# Designing a minibinder for a Blastopirellula protein

The target was a carboxypeptidase regulatory-like domain-containing protein from Blastopirellula.

Target sequence: MPKTNFTNRKPLCSAARSSLWVCGLLAFAGCGGSTYDVAPVKGQVTLDGEPIPQTSVMFLPDSGRPAVAITDEQGNYELAYTRDSRGAPPGIYRVEISTAALLSFPKPSDEKFPARYNTETELVYEVKDEINLIDFHLQKK

Starting minibinder: DRAELRRYLNFLRRYLRHFRRQIRNPGRRKPGERRRAIEDLLYIMSRNFGGVDAREFARLAEALQ

Predicted complex (target, then binder):
């Protein structure tokens, strides 16, 4: 019989990796204190299942500075608040999503998203004091 | 170059429309906050589009004060 009586202890020692990570989860997030209390916001924008690049994503608060992003080649975005802060302060936001907002001379056909997602937006989302994964799987009709 | 600047201006105009509502509220903003927000937005956009240098940022931010 192999002396593997501690086999169960090795899996149990996921706590032996670092008890600090457990404490860090609970208590010390504020110790690193950012200059702005922003929470990360990331996600993907699709229209009828297709990722849409070069799309403006703007989170509009009731008061204060908007947080903004532009989608990449895969339709992914990450909000920026200032040049040095990525995310948005926790709170409630109206969201505008638009392709035409980034064009020099937009025609009506250059806007891929219906007005209910931008000029007449009804998108309302909460940014929580945590990592926010917010996808916008939108529909053209 | 000029087409790219106009794209920045369109997006900036939408962004600043929200700031105008804020400025009209009680509790006036500190001097330079609007300029700083414009510069931050232009910096954020330049990372996505490239090509706009610091002098162009300064000129654009000053013109939009």
């Amino acid at each position: 019989m192999p002396k593997t009586n501690f086999t169960n202890r090795k899996p149990l020692c996921s706590a032996a990796r670092s008890s600090l990570w457990v404490c860090g989860l609970l208590a010390f997030a504020g110790c690193g204190g950012s200059t702005y209390d922003v929470a990360p916001v990331k996600g993907q924008v699709t229209l009828d299942g297709e990722p849409i690049p070069q799309t403006s994503v703007m989170f509009l608060p009731d008061s204060g500075r908007p947080a903004v992003a532009i989608t990449d080649e895969q339709g992914n975005y990450e909000l920026a608040y200032t040049r040095d802060s990525r995310g948005a302060p926790p709170g409630i936001y109206r969201v505008e999503i638009s392709t035409a907002a980034l064009l020099s001379f937009p025609k009506p056909s250059d806007e891929k998203f219906p007005a209910r997602y931008n000029t007449e937006t009804e998108l309302v989302y909460e940014v929580k004091d945590e990592i926010n994964l917010i996808d916008f799987h939108l529909q053209k009709k | 170059d000029r087409a790219e600047l106009r794209r920045y201006l369109n997006f900036l105009r939408r962004y600043l429309r929200h700031f105008r509502r804020q400025i009209r509220n009680p509790g006036r903003r500190k001097p330079g906050e609007r300029r700083r927000a414009i510069e931050d937005l232009l910096y954020i956009m330049s990372r996505n589009f490239g090509g706009v240098d610091a002098r162009e940022f300064a000129r654009l931010a000053e013109a939009l004060q």

Every structure described here, and every effect on binding, was computed rather than measured.

## The second helix and the preceding loop

Variant 1, G27R+R36K, changed a loop and helix 2 of the starting binder, which had no reliable placement on the target. Predicted binding was improved, and this became the reference, the design on which further changes were made. Neither new residue made a lasting contact, so contacts did not explain the gain.

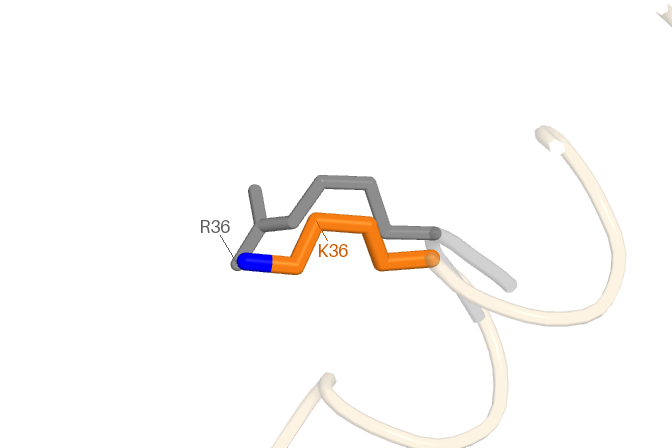
R36K, with no target residue near enough to draw; close-ups show old side chains in gray, new ones in orange and target residues in blue. Here and below, any dashes link polar atoms that lie close in one sampled model; the discussion ignores those that don't recur across predictions.

Variant 2, Y43A, shortened a helix 2 side chain that rested against target R83. Predicted affinity increased, and the change was kept. A43 still touched R83, while binder R47 gained a hydrogen bond to the R83 backbone. Binder F11 also reached target A101, and binder R7 left target L103. The smaller side chain may have let the helix sit closer.

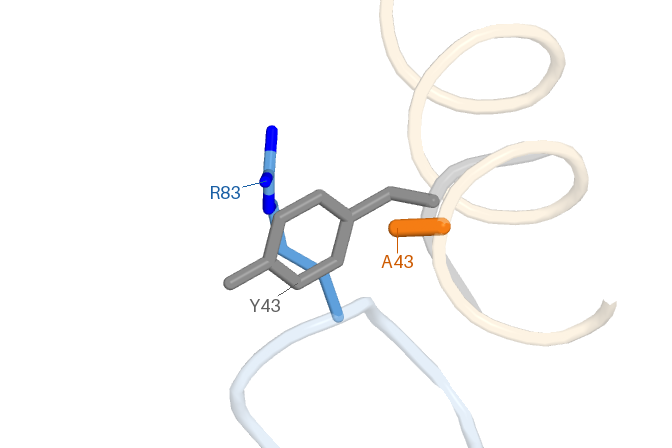
Y43A beside target R83.

## Binder position 18 and the end of the second helix

Variant 3, H18F+N48L, replaced a helix 1 histidine touching target L60 and a helix 2 asparagine touching target I70. By the model, it was far less likely to bind. No dependable complex emerged, and either lost polar group could have mattered.

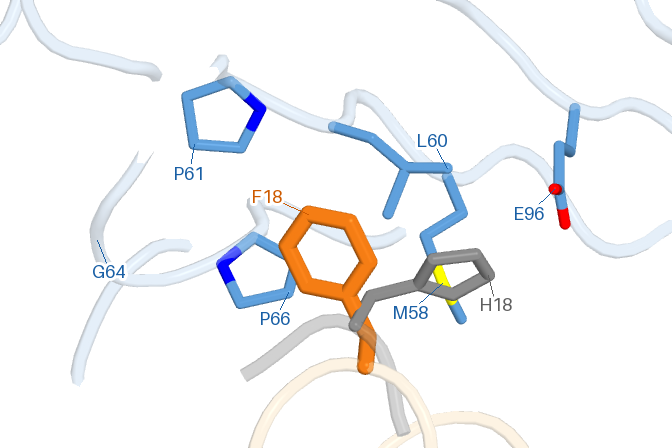
H18F among target M58, L60, P61 and P66.

Variant 4 made H18F alone, again replacing the contact with target L60. Predicted binding was greatly reduced. F18 met target P66 and binder R7 regained target L103, but binder F19 lost target G64 and P66. In this setting, the neighboring rings may have competed for one surface.

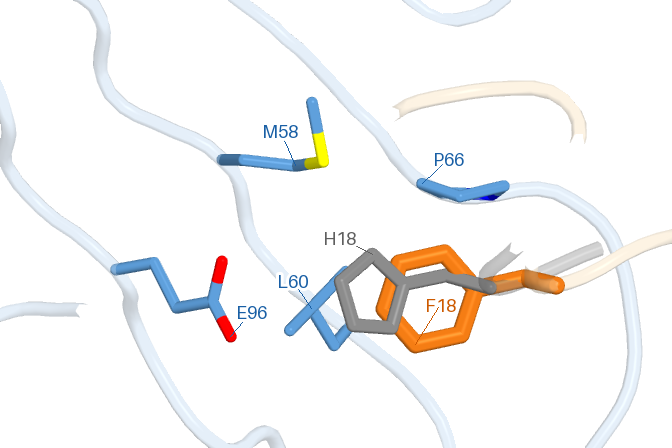
H18F with target M58, L60, P66 and E96.

Variant 5, F49L, altered the loop residue just past helix 2 that lay against target I70 and L102. Predicted affinity decreased sharply. L49 held I70 but lost L102, although binder R7 picked up target L103. Leucine was probably too small to bridge both hydrophobic side chains.

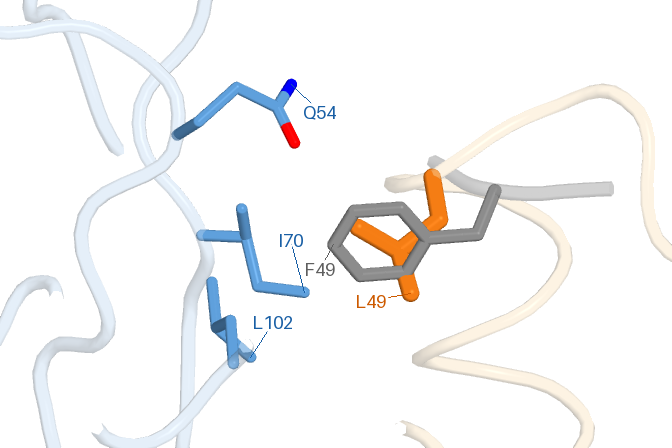
F49L with target Q54, I70 and L102.

Variant 6, Y15I+F49E, removed two rings: one on helix 1 against target P66 and V68, the other against target I70 and L102. The pair was predicted to diminish binding severely and left the binder's placement uncertain. Glutamate likely suited the hydrophobic patch poorly, though isoleucine's shorter reach may have contributed.

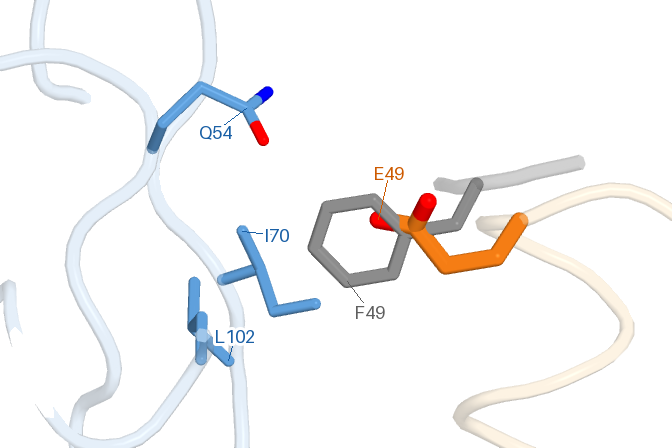
F49E near target Q54, I70 and L102.

Variant 7, H18F+F49L, changed the residues contacting target L60 and the I70/L102 patch. Predicted binding fell far below the reference, with no reliable bound structure. Each change had been harmful alone, and neither appeared to compensate for the other.

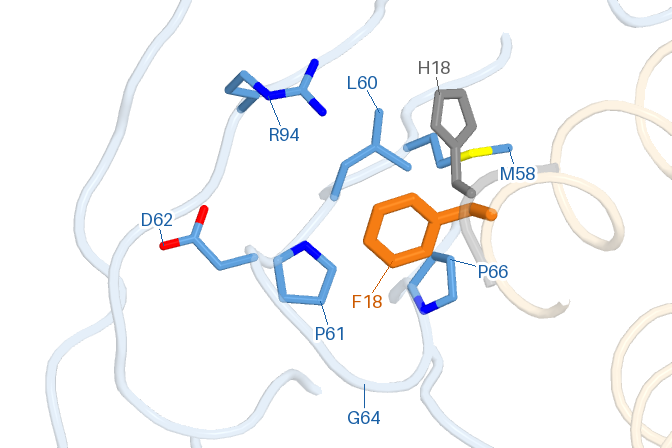
H18F near target L60, P61, D62 and P66.

## Arginines and hydrophobic residues along the helices

In variant 8, R7A+R47E, the old helix 1 arginine had touched target L102 and hydrogen-bonded to its backbone. Binder R47, on helix 2, had bonded to the target R83 backbone, close to the like-charged target R86. Predicted affinity decreased steeply, and no clear binding mode remained. Losing backbone bonds may have outweighed any relief of repulsion.

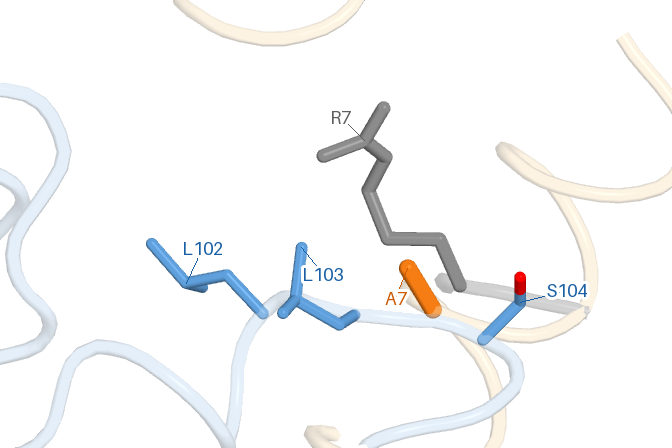
R7A beside target L102, L103 and S104.

Variant 9, A37D+R47W, replaced a helix 2 alanine that grazed target R65, along with the arginine bonded to target R83. The model found it much less likely to bind and could not place it reliably. Tryptophan may have failed to reproduce the backbone bond, or aspartate may have weakened the helix.

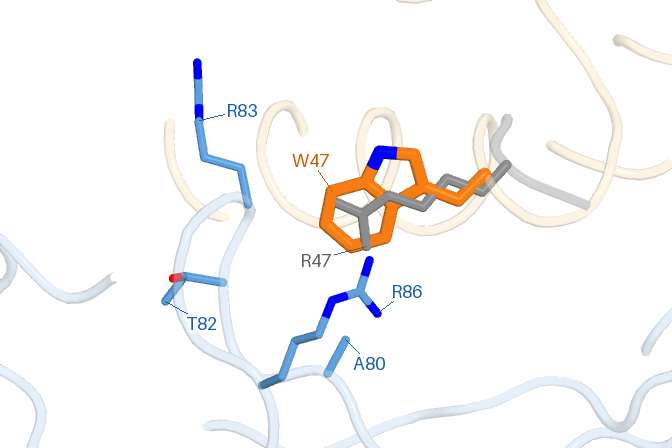
R47W with target A80, T82, R83 and R86.

Variant 10, R6F+F19R, changed helix 1, where R6 lay against target S104 and F105, and F19 covered target G64, R65 and P66. Predicted binding was strongly reduced, with no settled complex. Placing arginine beside target R65 was plausibly repulsive, but neither change was tested alone.

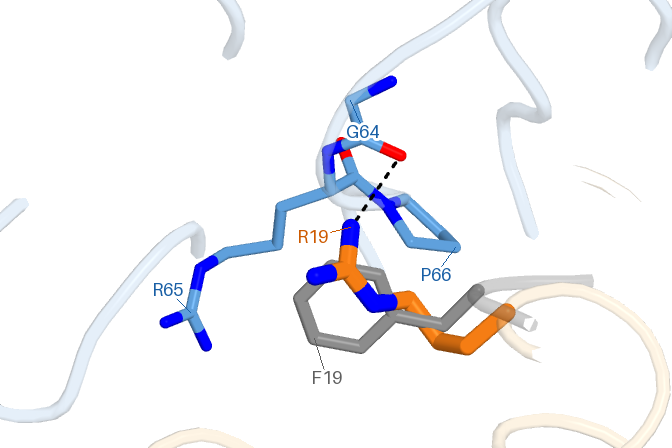
F19R beside target G64, R65 and P66.

Variant 11, L41K+F49W, altered a helix 2 leucine that brushed target V68 and the ring spanning target I70 and L102. A large decrease in predicted affinity followed, and the contacts became uncertain. A partly buried lysine or an oversized ring could have been responsible.

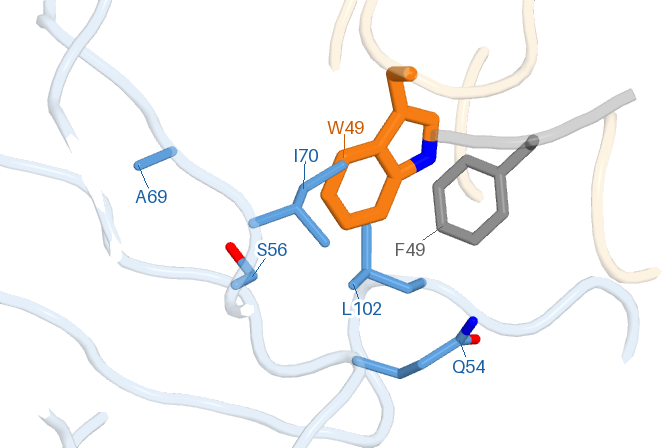
F49W, overlaid on the reference pose, with target Q54, I70 and L102.

## The first helix and its neighbors

Variant 12, R6N+H18F, replaced the arginine against target S104 and F105 and the histidine against target L60. The pair was predicted to boost binding and became the reference. N6 kept both partners, F18 lay across target G64, R65 and P66, and binder R17 gained a salt bridge to target E96. Only R6N separated this design from variant 4, suggesting that asparagine let helix 1 sit in a way that accommodated F18.

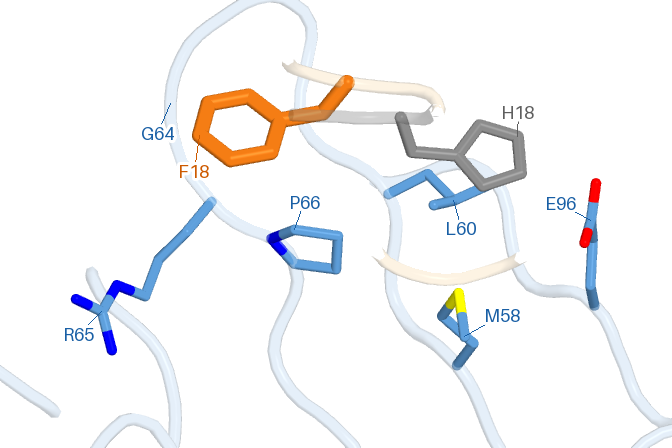
H18F with target L60, G64, R65, P66 and E96.

Variant 13, A3E+N48L, changed a helix 1 alanine whose backbone bonded to target S104, and the asparagine against target I70. Predicted binding was greatly reduced, leaving no trustworthy pose. N48L was a suspect, though its effect could not be separated from that of A3E.

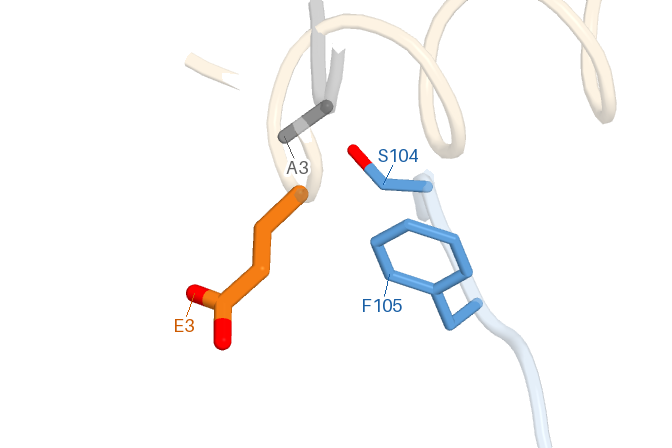
A3E, overlaid on the reference pose, with target S104 and F105.

Variant 14, F19L+R59E, changed residues in helices 1 and 3, neither of which consistently touched the target in this reference. It was far less likely to bind, by the model, and had no clear placement. Direct contacts offered no explanation, although the binder's own fold may have suffered.

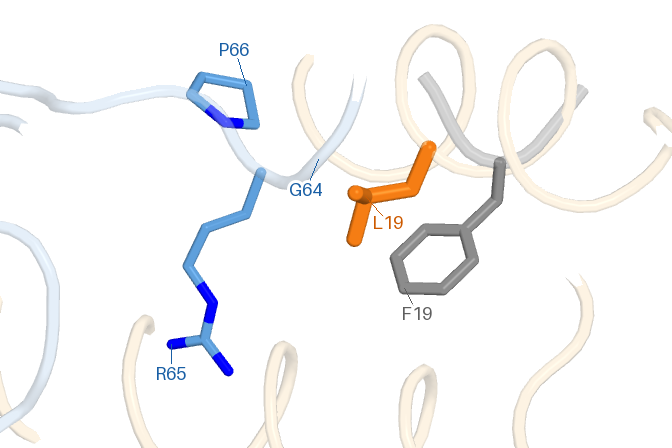
F19L near target G64, R65 and P66.

## Binder position 43 and the loop between the first two helices

Variant 15, A43Y+N48L, restored tyrosine where alanine lightly touched target R83, and replaced the asparagine against target I70. Predicted affinity decreased markedly, and no reliable complex formed. Crowding at position 43 would fit variant 2, but every variant containing N48L had also fared badly.

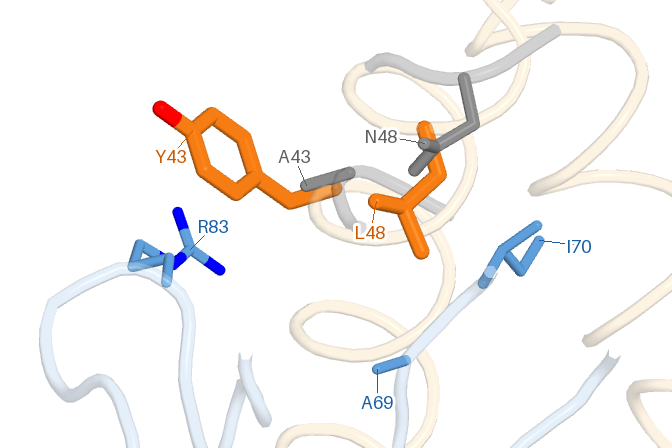
N48L and A43Y with target A69, I70 and R83.

Variant 16, R28G+A43Y, replaced a loop arginine skimming target S63 and the alanine beside target R83. It was predicted to diminish binding greatly, and its pose was unresolved. Tyrosine's bulk was again a plausible cause, though glycine might also have loosened the loop.

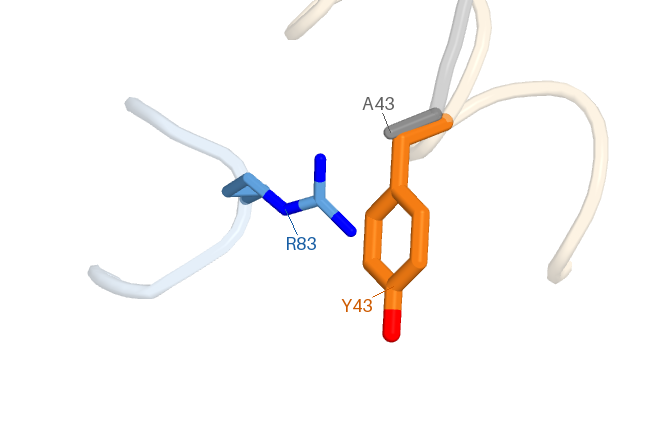
A43Y next to target R83.

Variant 17, R29L+K30T, removed two positive loop residues that had no persistent target contact. Predicted binding was improved, and both changes were kept. Neither new residue engaged the target steadily, but binder I23 and R24 formed backbone-to-backbone hydrogen bonds with target D62, against which R24 also rested. Binder F11 lost target S56 and A101, and the binder R17 salt bridge disappeared. The changes probably acted indirectly, by reshaping the loop.

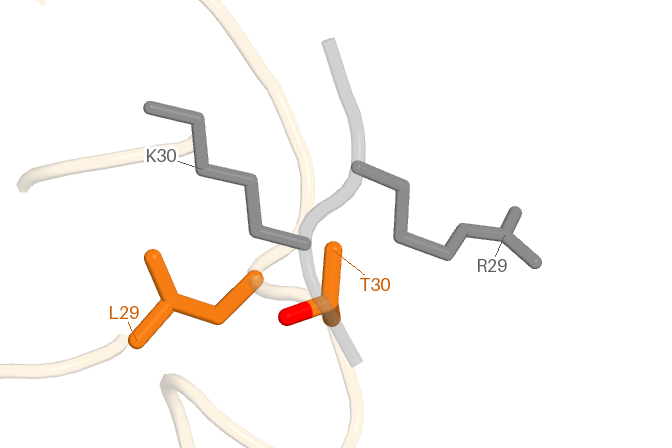
R29L and K30T, with the previous binder overlaid on the new pose and no target residue near enough to draw.

## What the target wants from a binder

Variant 17 was the best design overall. It carried R6N+H18F+G27R+R29L+K30T+R36K+Y43A and was, by the model, far more likely to bind than the start.

Final sequence: DRAELNRYLNFLRRYLRFFRRQIRNPRRLTPGERRKAIEDLLAIMSRNFGGVDAREFARLAEALQ

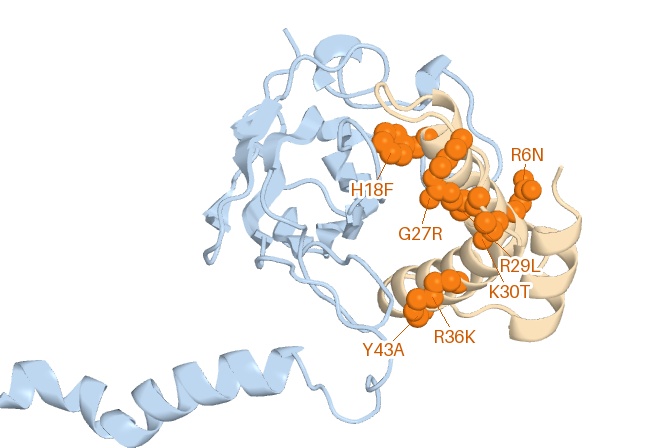
The final complex, with the target pale blue, the binder pale orange and side chains that differ from the start as orange spheres.

The predictions favored a first helix with a polar beginning and an aromatic end. Binder A3, N6, R7 and N10 hydrogen-bonded to the target's L102 to S104 loop, while binder Y15, F18 and F19 gathered around target P66. Phenylalanine at position 18 was favored only alongside N6. Beyond the helix, the binder backbone paired with target D62 once positions 29 and 30 were uncharged.

On helix 2, the favored design had a small residue at 43 beside target R83, an aspartate at 40 forming a salt bridge with target R65, and an arginine at 47 reaching the target backbone. Binder I44 supplied hydrophobic contact with target V68 and A80, binder N48 met target I70, and a phenylalanine at 49 bridged target I70 and L102.

The clearest things to avoid were tyrosine at binder position 43, leucine at 49, and H18F with R6 still present. The predictions also disfavored the replacements tried at binder R7, Y15, F19, R47 and N48, although that evidence came only from paired changes.